The target is bL17, a protein of the large ribosomal subunit from Gluconacetobacter diazotrophicus. Its binding site is a surface of strands, flanked by loops and a helical segment.

Target sequence: MRHGVAGRKLGVTSSHRAAMFRNMAVALIKHEQITTTLPKAKELRPVVEKLITLGKRGDLHARRQAYAQLRDDVIVSKLFSAVADRYKARNGGYIRVLKAGIRHGDAADMAVIELVDRDVAAKGQDSGPRPEAAAEDSLAA

The starting design is a 94-residue minibinder: MSFEEEREKYLKLAKKQLKEAKEEAKKGGERPPDFVDVIRLKFAIGNIEGAKPGELKKIGKKYLKLFKSQVEELPKKYRKLAKKFIKEWEEELK

Predicted structure:
Amino acid sequence: MRHGVAGRKLGVTSSHRAAMFRNMAVALIKHEQITTTLPKAKELRPVVEKLITLGKRGDLHARRQAYAQLRDDVIVSKLFSAVADRYKARNGGYIRVLKAGIRHGDAADMAVIELVDRDVAAKGQDSGPRPEAAAEDSLAA
Amino acid sequence: MSFEEEREKYLKLAKKQLKEAKEEAKKGGERPPDFVDVIRLKFAIGNIEGAKPGELKKIGKKYLKLFKSQVEELPKKYRKLAKKFIKEWEEELK
């Protein structure tokens, strides 16, 4: 195995990976529940928990730090308002990862990652499938 | 019992439980998703439908472990139904 051969490709891979986790964090804060692979869910949990801690601090430096990660004003506003208020009395443990099973096609370990005490109405409102099929389509993903 | 008979029994159980889970979710008023066993049962059905001979008990035991996991983290309104599903799979798997 040759570690040096892969070095230049890691930069492109790292940038794509960072964008993927940013998009997942935005989706999780927006919908408050998403389905993804178990490894991605486990890695996403501490990322979003740190963001919620920033929202609870509420100061300008925390908001700028959250924006640098999320790059989405609407989601940062939600993080620093509704989400922060919800977790003011909770010390950690804002995110739950639930094992969901095995995706048949590629045998991937799947998980549901969600906010504890989530707003169940947030899922499927702005980016989901038609309301009648929203929960079933999240499994297809 | 033949492979096809065993698979049909697992499918009947999983589809029945999926229907029950969806009905329980609807009792809360609006159509929120979202009892995780709905998602787990959809994955289970797909795995059972694609199962090869010799795989059914392994699949059933894996999903039984999943149903047993994190029961205390479920919303209270789903815990009774989740425990019912666990007992039904325990009976099916002996």
């Amino acid at each position: 195995m040759r570690h040096g051969v892969a070095g230049r490709k890691l930069g492109v891979t790292s940038s794509h990976r960072a964008a993927m986790f940013r998009n997942m964090a935005v989706a999780l804060i927006k919908h408050e529940q998403i389905t993804t692979t178990l490894p991605k869910a486990k890695e996403l949990r501490p990322v979003v928990e740190k963001l919620i801690t920033l929202g609870k601090r509420g100061d300008l430096h925390a908001r700028r730090q959250a924006y640098a990660q999320l790059r989405d004003d609407v989601i940062v506003s939600k993080l620093f308002s509704a989400v922060a208020d919800r977790y003011k009395a909770r010390n950690g443990g804002y995110i739950r990862v639930l094992k969901a099973g095995i995706r048949h096609g590629d045998a991937a370990d799947m998980a549901v990652i969600e906010l504890v005490d989530r707003d169940v109405a947030a899922k499927g409102q702005d980016s989901g499938p038609r309301p009648e099929a929203a929960a079933e389509d999240s499994l297809a993903a | 019992m033949s492979f096809e008979e065993e698979r049909e029994k697992y499918l009947k159980l999983a589809k029945k439980q999926l229907k029950e889970a969806k009905e329980e979710a609807k009792k809360g008023g609006e159509r929120p998703p979202d009892f995780v066993d709905v998602i787990r049962l959809k994955f289970a059905i797909g795995n059972i439908e694609g199962a090869k001979p010799g795989e059914l008990k392994k699949i059933g035991k894996k999903y039984l472990k999943l149903f047993k996991s994190q029961v205390e983290e479920l919303p209270k309104k789903y815990r009774k139904l989740a425990k019912k599903f666990i007992k039904e799979w325990e009976e099916e798997l002996k």

On the binder's second helix, V36, I39, R40 and F43 cover a patch that includes target L98, A100, M110 and V112. The third helix runs along target R96 to I102, and the binder's loop residue D34 forms a salt bridge with target R118. All structures and binding outcomes here are computed from models, not measured. Each round applies one or more swaps to the working design, the best binder so far.

The first round introduces K42->Y, and predicted affinity falls sharply. K42, on the second helix, only grazes target E136 and L139. The tyrosine variant cannot be placed reliably on the target, so a poor fit of the bulky ring is only a possible explanation. The lysine stays.

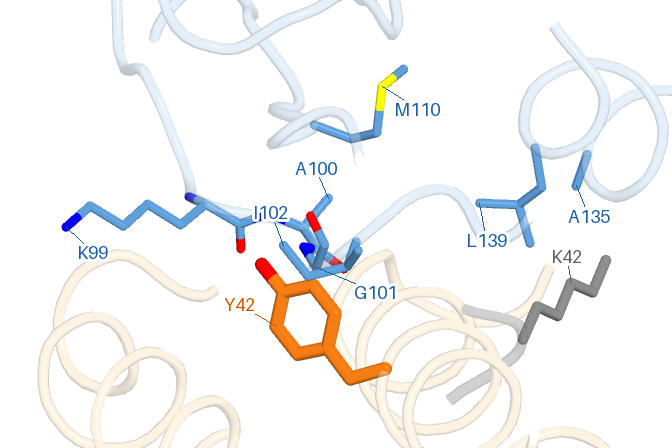
K42->Y overlaid on the earlier pose near target M110 and L139, with the old side chain gray, the new one orange and target residues blue. Dashes in these pictures mark polar contacts in a single prediction; some don't hold up in repeat predictions, and the text doesn't count them.

With E73->Q, computed binding is essentially unchanged. The third-helix glutamate rests against target R96, while glutamine makes a backbone hydrogen bond with that residue. The negative charge therefore seems dispensable, even beside an arginine. The working design keeps E73.

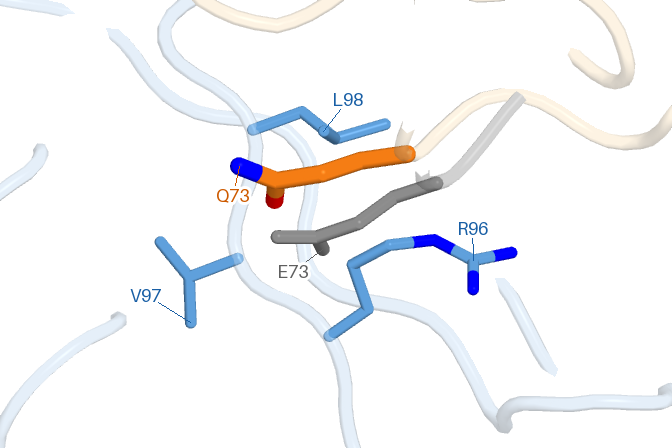
E73->Q beside target R96, V97 and L98.

The swap I39->V leaves predicted affinity about level. Shortening this second-helix side chain by one carbon preserves packing against target V112 but gives up target L139, suggesting that the latter contact adds little. The swap is not adopted.

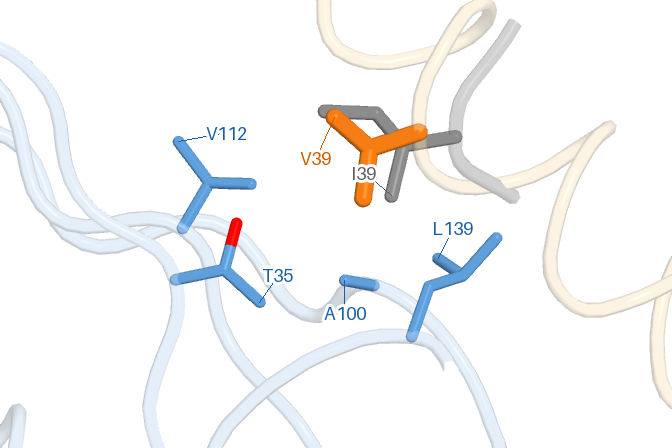
I39->V with target T35, A100, V112 and L139.

At the same position, I39->T is neither favored nor disfavored by the calculation. Threonine still meets target V112, although the contact with target L139 goes, as does that between binder K62 and target I102. A side chain branched like valine apparently suffices even when it carries a hydroxyl. I39 remains.

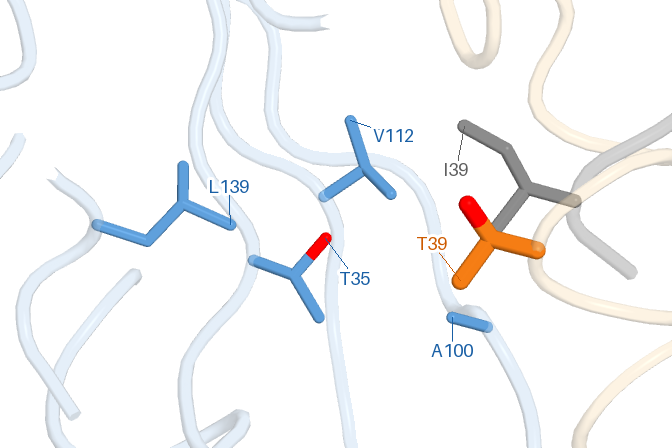
I39->T with target T35, A100, V112 and L139.

The next round combines K26->E, G28->L and N47->S, and computed binding goes up markedly. Positions 26 and 28, on the first helix, have no lasting target contact before or after. On the second helix, serine loses the asparagine's hydrogen bond to the backbone of target I102. The gains lie elsewhere: binder D34 adds a backbone hydrogen bond with target Q33 and a salt bridge to target K123, and binder E73 adds a backbone hydrogen bond with target R96. Replacing a flexible glycine may steady the first helix and the following loop, but no swap can be credited alone. All three enter the working design.

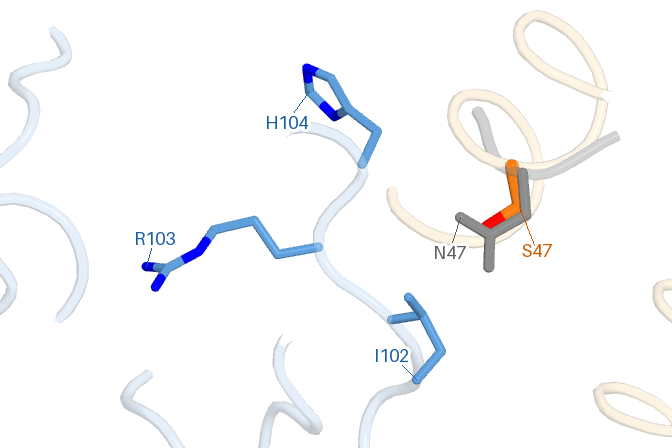
N47->S near target I102, R103 and H104.

R31->K is expected to reduce affinity greatly. In the binder's loop, R31 forms backbone-to-backbone hydrogen bonds with target V120 and G124, whereas lysine merely brushes target K123. Binder D34 gains a salt bridge to target R118, but Q70, E73 and L74 lose contacts along target R96 to L98. Since charge is conserved, arginine may matter for how it positions the loop, and it is retained.

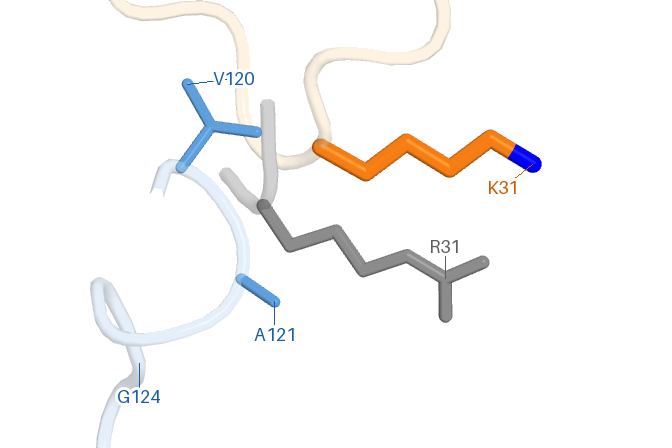
R31->K beside target V120, A121 and G124.

Together, R31->L, S47->F and Q70->T are strongly disfavored by the calculation. F47 gains packing against target I102, R103 and H104, but L31 lacks the loop's backbone bonds. On the third helix, threonine loses the glutamine's hydrogen bonds to the backbone of target V97 and K99, probably because it is too short. The added packing apparently cannot compensate, and the set is dropped.

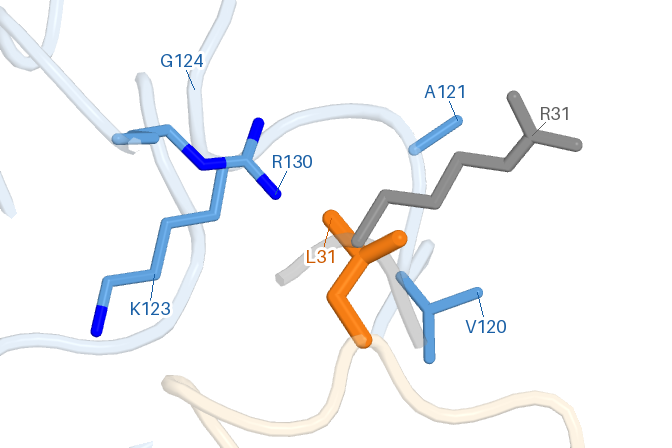
R31->L with target V120, K123 and G124.

Predicted affinity holds steady with P75->Q. This proline, in the loop after the third helix, leans on target R96, which glutamine hardly reaches. That contact appears to contribute little, and the working design is unchanged.

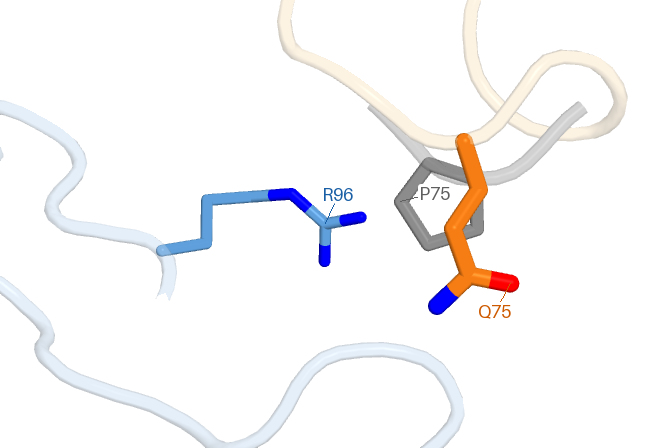
P75->Q next to target R96.

When L28->R, I39->A and L66->E are made together, computed binding goes down steeply. No dependable bound arrangement emerges. Previously, L28 had no lasting contact, I39 touched target V112, and L66 on the third helix lay against target K99 and A100. Shrinking one nonpolar contact and charging another could undermine the interface, though the effects cannot be separated. None is kept.

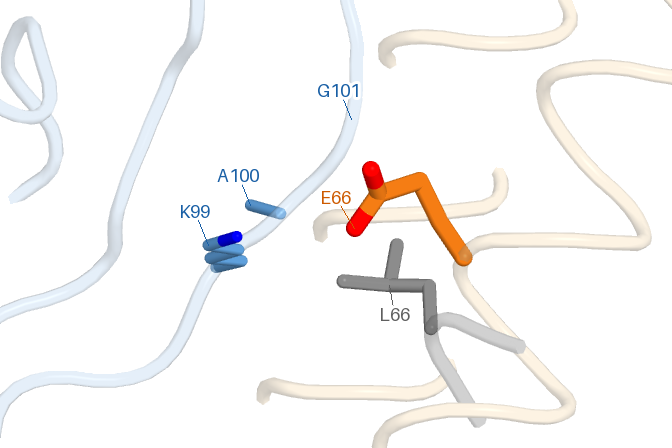
L66->E with target K99, A100 and G101.

The round with G29->I, R31->Y and G46->H brings a large fall in predicted affinity. The variant's placement is uncertain, so its contacts are unknown. Binder G29 in the loop and G46 on the second helix previously skimmed target V120 and H104, respectively. Added bulk there may interfere, though replacing R31 could be enough by itself. The working design stands.

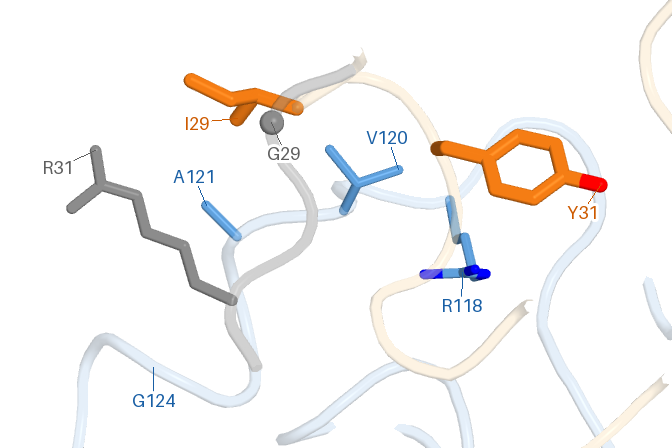
R31->Y and G29->I overlaid on the earlier pose near target R118, V120 and G124.

G29->M, F35->W and F43->Q are jointly expected to reduce affinity substantially. The two loop positions make only glancing contact before and after. F43, however, packs against target T35, A100, R103 and M110, and glutamine trades this for hydrogen bonds to the backbone of target A100 and I102. Binder I39 and Y63 also lose contacts, while V36 gains one. Polar bonds seem a poor substitute for the ring's broad surface, and the swaps are discarded.

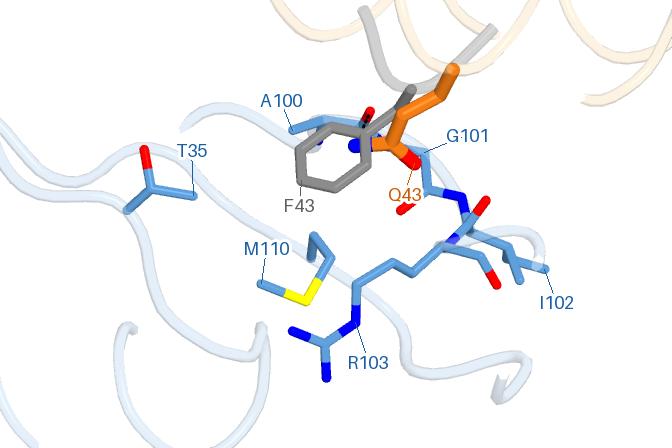
F43->Q among target T35, A100, I102, R103 and M110.

Combining G29->M, P32->W and I39->T sends computed binding far down. T39 still meets target V112, but neither new loop residue engages the target, whereas P32 rested on target K123. Binder E30 loses its salt bridge to target R118, and D34 turns to that arginine from target Q33 and K123. Because I39->T was neutral earlier, a disturbed loop is the likelier cause. The set is not carried forward.

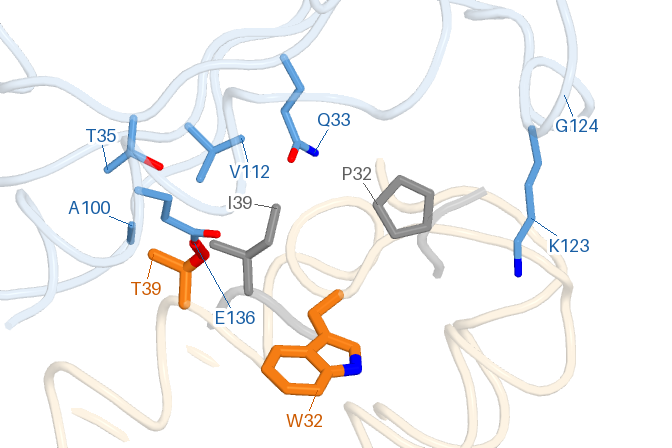
I39->T and P32->W with target Q33, V112 and K123.

The calculation disfavors R40->K, F43->Q and K62->E in combination. K40 still touches target A100 but lacks the arginine's hydrogen bond to the backbone of target K99. Q43 bonds to the backbone of target A100 and R103, giving up packing on target T35 and M110. On the third helix, E62 loses the lysine's contact with target I102. Any of these losses may contribute, and the earlier residues stay.

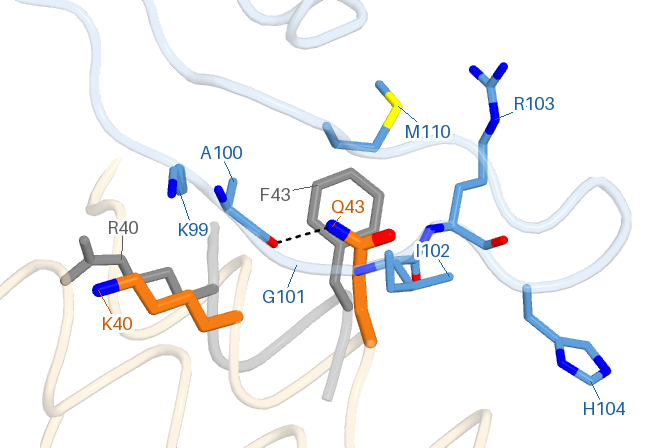
F43->Q and R40->K near target K99, A100, R103 and M110.

With R31->W, D34->Y and V36->R, predicted affinity falls heavily. W31 loses the backbone bonds to target V120 and G124. Y34 keeps the backbone bond with target Q33 but, being uncharged, cannot form the salt bridge to target K123. R36 touches target L98 and no longer target V112, plausibly a poor match of charge to a nonpolar patch. All three are set aside.

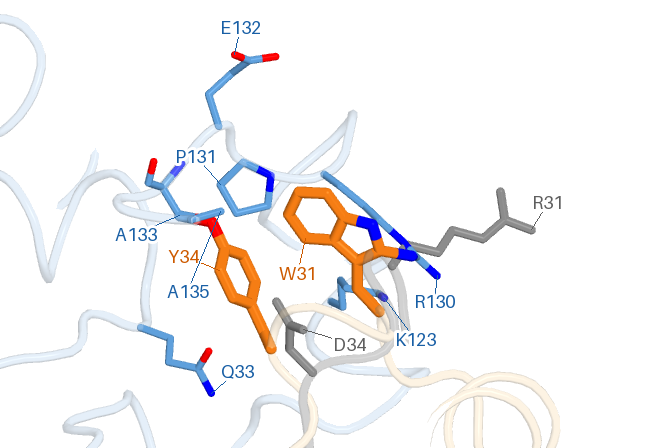
D34->Y and R31->W near target Q33, K123 and R130, with the old binder overlaid on the new pose.

D34->W, I39->F and R40->D make computed binding go down sharply. The model finds no convincing placement for this variant. The original residues supplied a salt bridge to target K123, packing on target V112 and a hydrogen bond to the backbone of target K99, respectively. Two large rings and a reversed charge may disrupt all of these. The working design remains as it was.

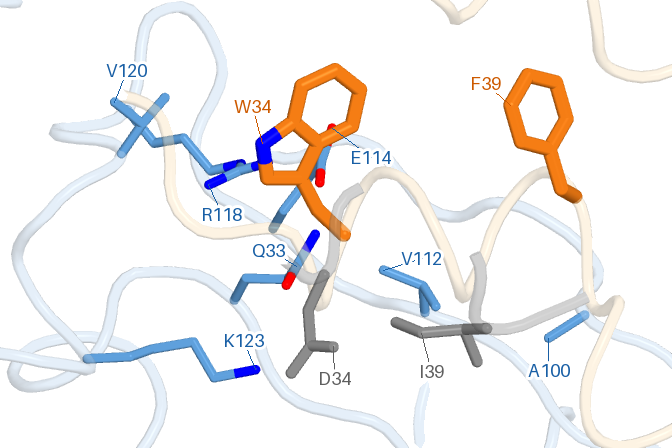
D34->W and I39->F overlaid on the earlier pose near target Q33, V112 and K123.

The single swap K42->N is expected to enhance affinity. Neither residue holds a target contact in this background. Elsewhere, binder F43 gains packing on target G101, while L66 loses target A100. These shifts do not clearly explain the gain, and charge removal alone is an incomplete account, since tyrosine also removed it. N42 joins the working design.

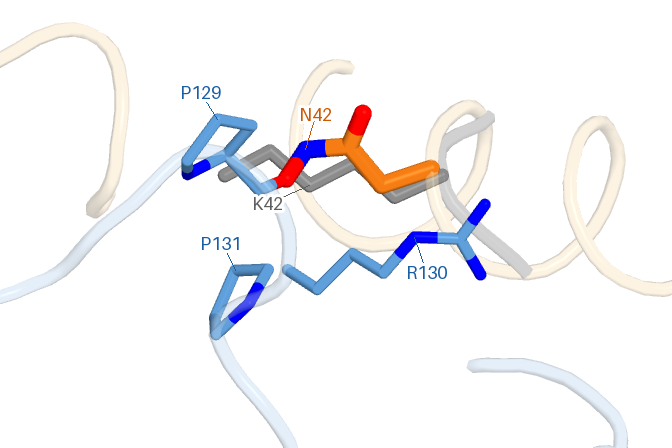
K42->N with target P129, R130 and P131.

Predicted affinity rises with D37->P, A44->Q and L74->V. Positions 37 and 44, on the second helix, make no persistent target contact in either form, and the shorter V74 in the loop largely withdraws from target L98. Binder S69 gains a hydrogen bond to target K99, while E73 loses its backbone bond with target R96. Proline near the start of a helix may help fix its geometry, but the individual contributions are unresolved. All three are kept.

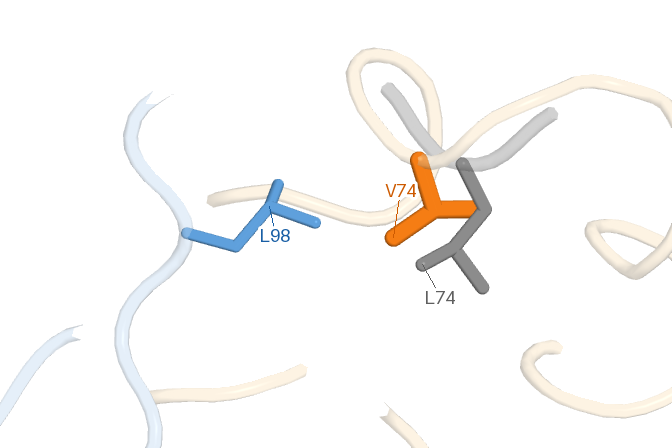
L74->V beside target L98.

The set V36->M, F43->L and L66->Q is disfavored by the calculation. M36 adds packing on target A100, and Q66 bonds to the backbone of target G101. However, L43 covers only target A100 and M110, leaving target T35 and G101, and binder R40, S69 and Q70 lose hydrogen bonds to target K99 or V97. The altered packing may shift the helices along the strand. These swaps are not adopted.

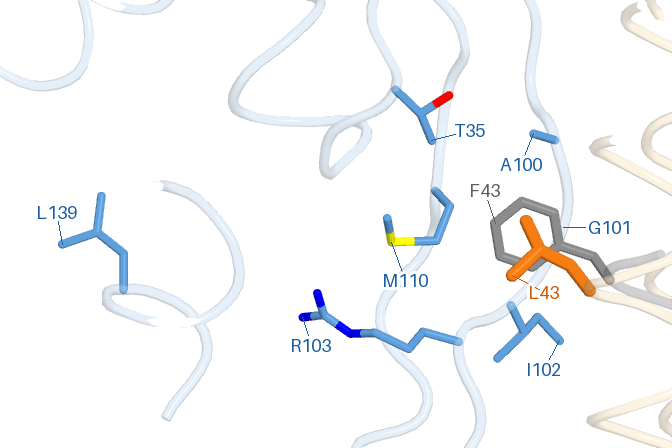
F43->L among target T35, A100, G101 and M110.

The best design overall carries K26->E, G28->L, D37->P, K42->N, A44->Q, N47->S and L74->V. Its computed binding is far above that of the start, and its interface is modelled with confidence.

Final sequence: MSFEEEREKYLKLAKKQLKEAKEEAEKLGERPPDFVPVIRLNFQIGSIEGAKPGELKKIGKKYLKLFKSQVEEVPKKYRKLAKKFIKEWEEELK

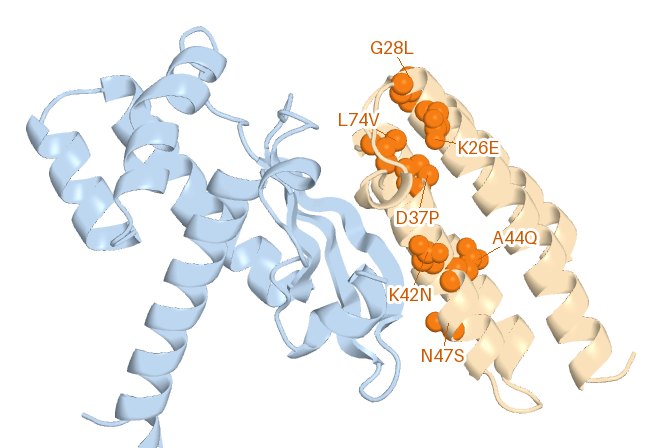
The final complex, with the target pale blue, the binder pale orange and side chains that differ from the start as orange spheres.

For this target, the predictions favor nonpolar packing on the strands, bordered by hydrogen bonds to their exposed backbone. Binder V36 and I39 suit the patch at target L98 and V112 as compact, branched residues, with valine or threonine tolerated at 39. An aromatic F43 spans target T35, A100, G101 and M110. Long hydrogen-bonding side chains at binder R40, Y63 and Q70 reach the backbone between target V97 and I102, supported by S69. In the binder's loop, the preferred pattern is arginine at 31, proline at 32, and acidic E30 and D34 near target R118 and K123.

The calculation disfavors replacing R31, even with lysine, and placing tyrosine at 42. It also disfavors combinations that crowd the loop, remove the ring at 43 or put charge at 36 or 66. The predicted gains come from keeping the central contacts while changing positions that touch the target little or only at its edge.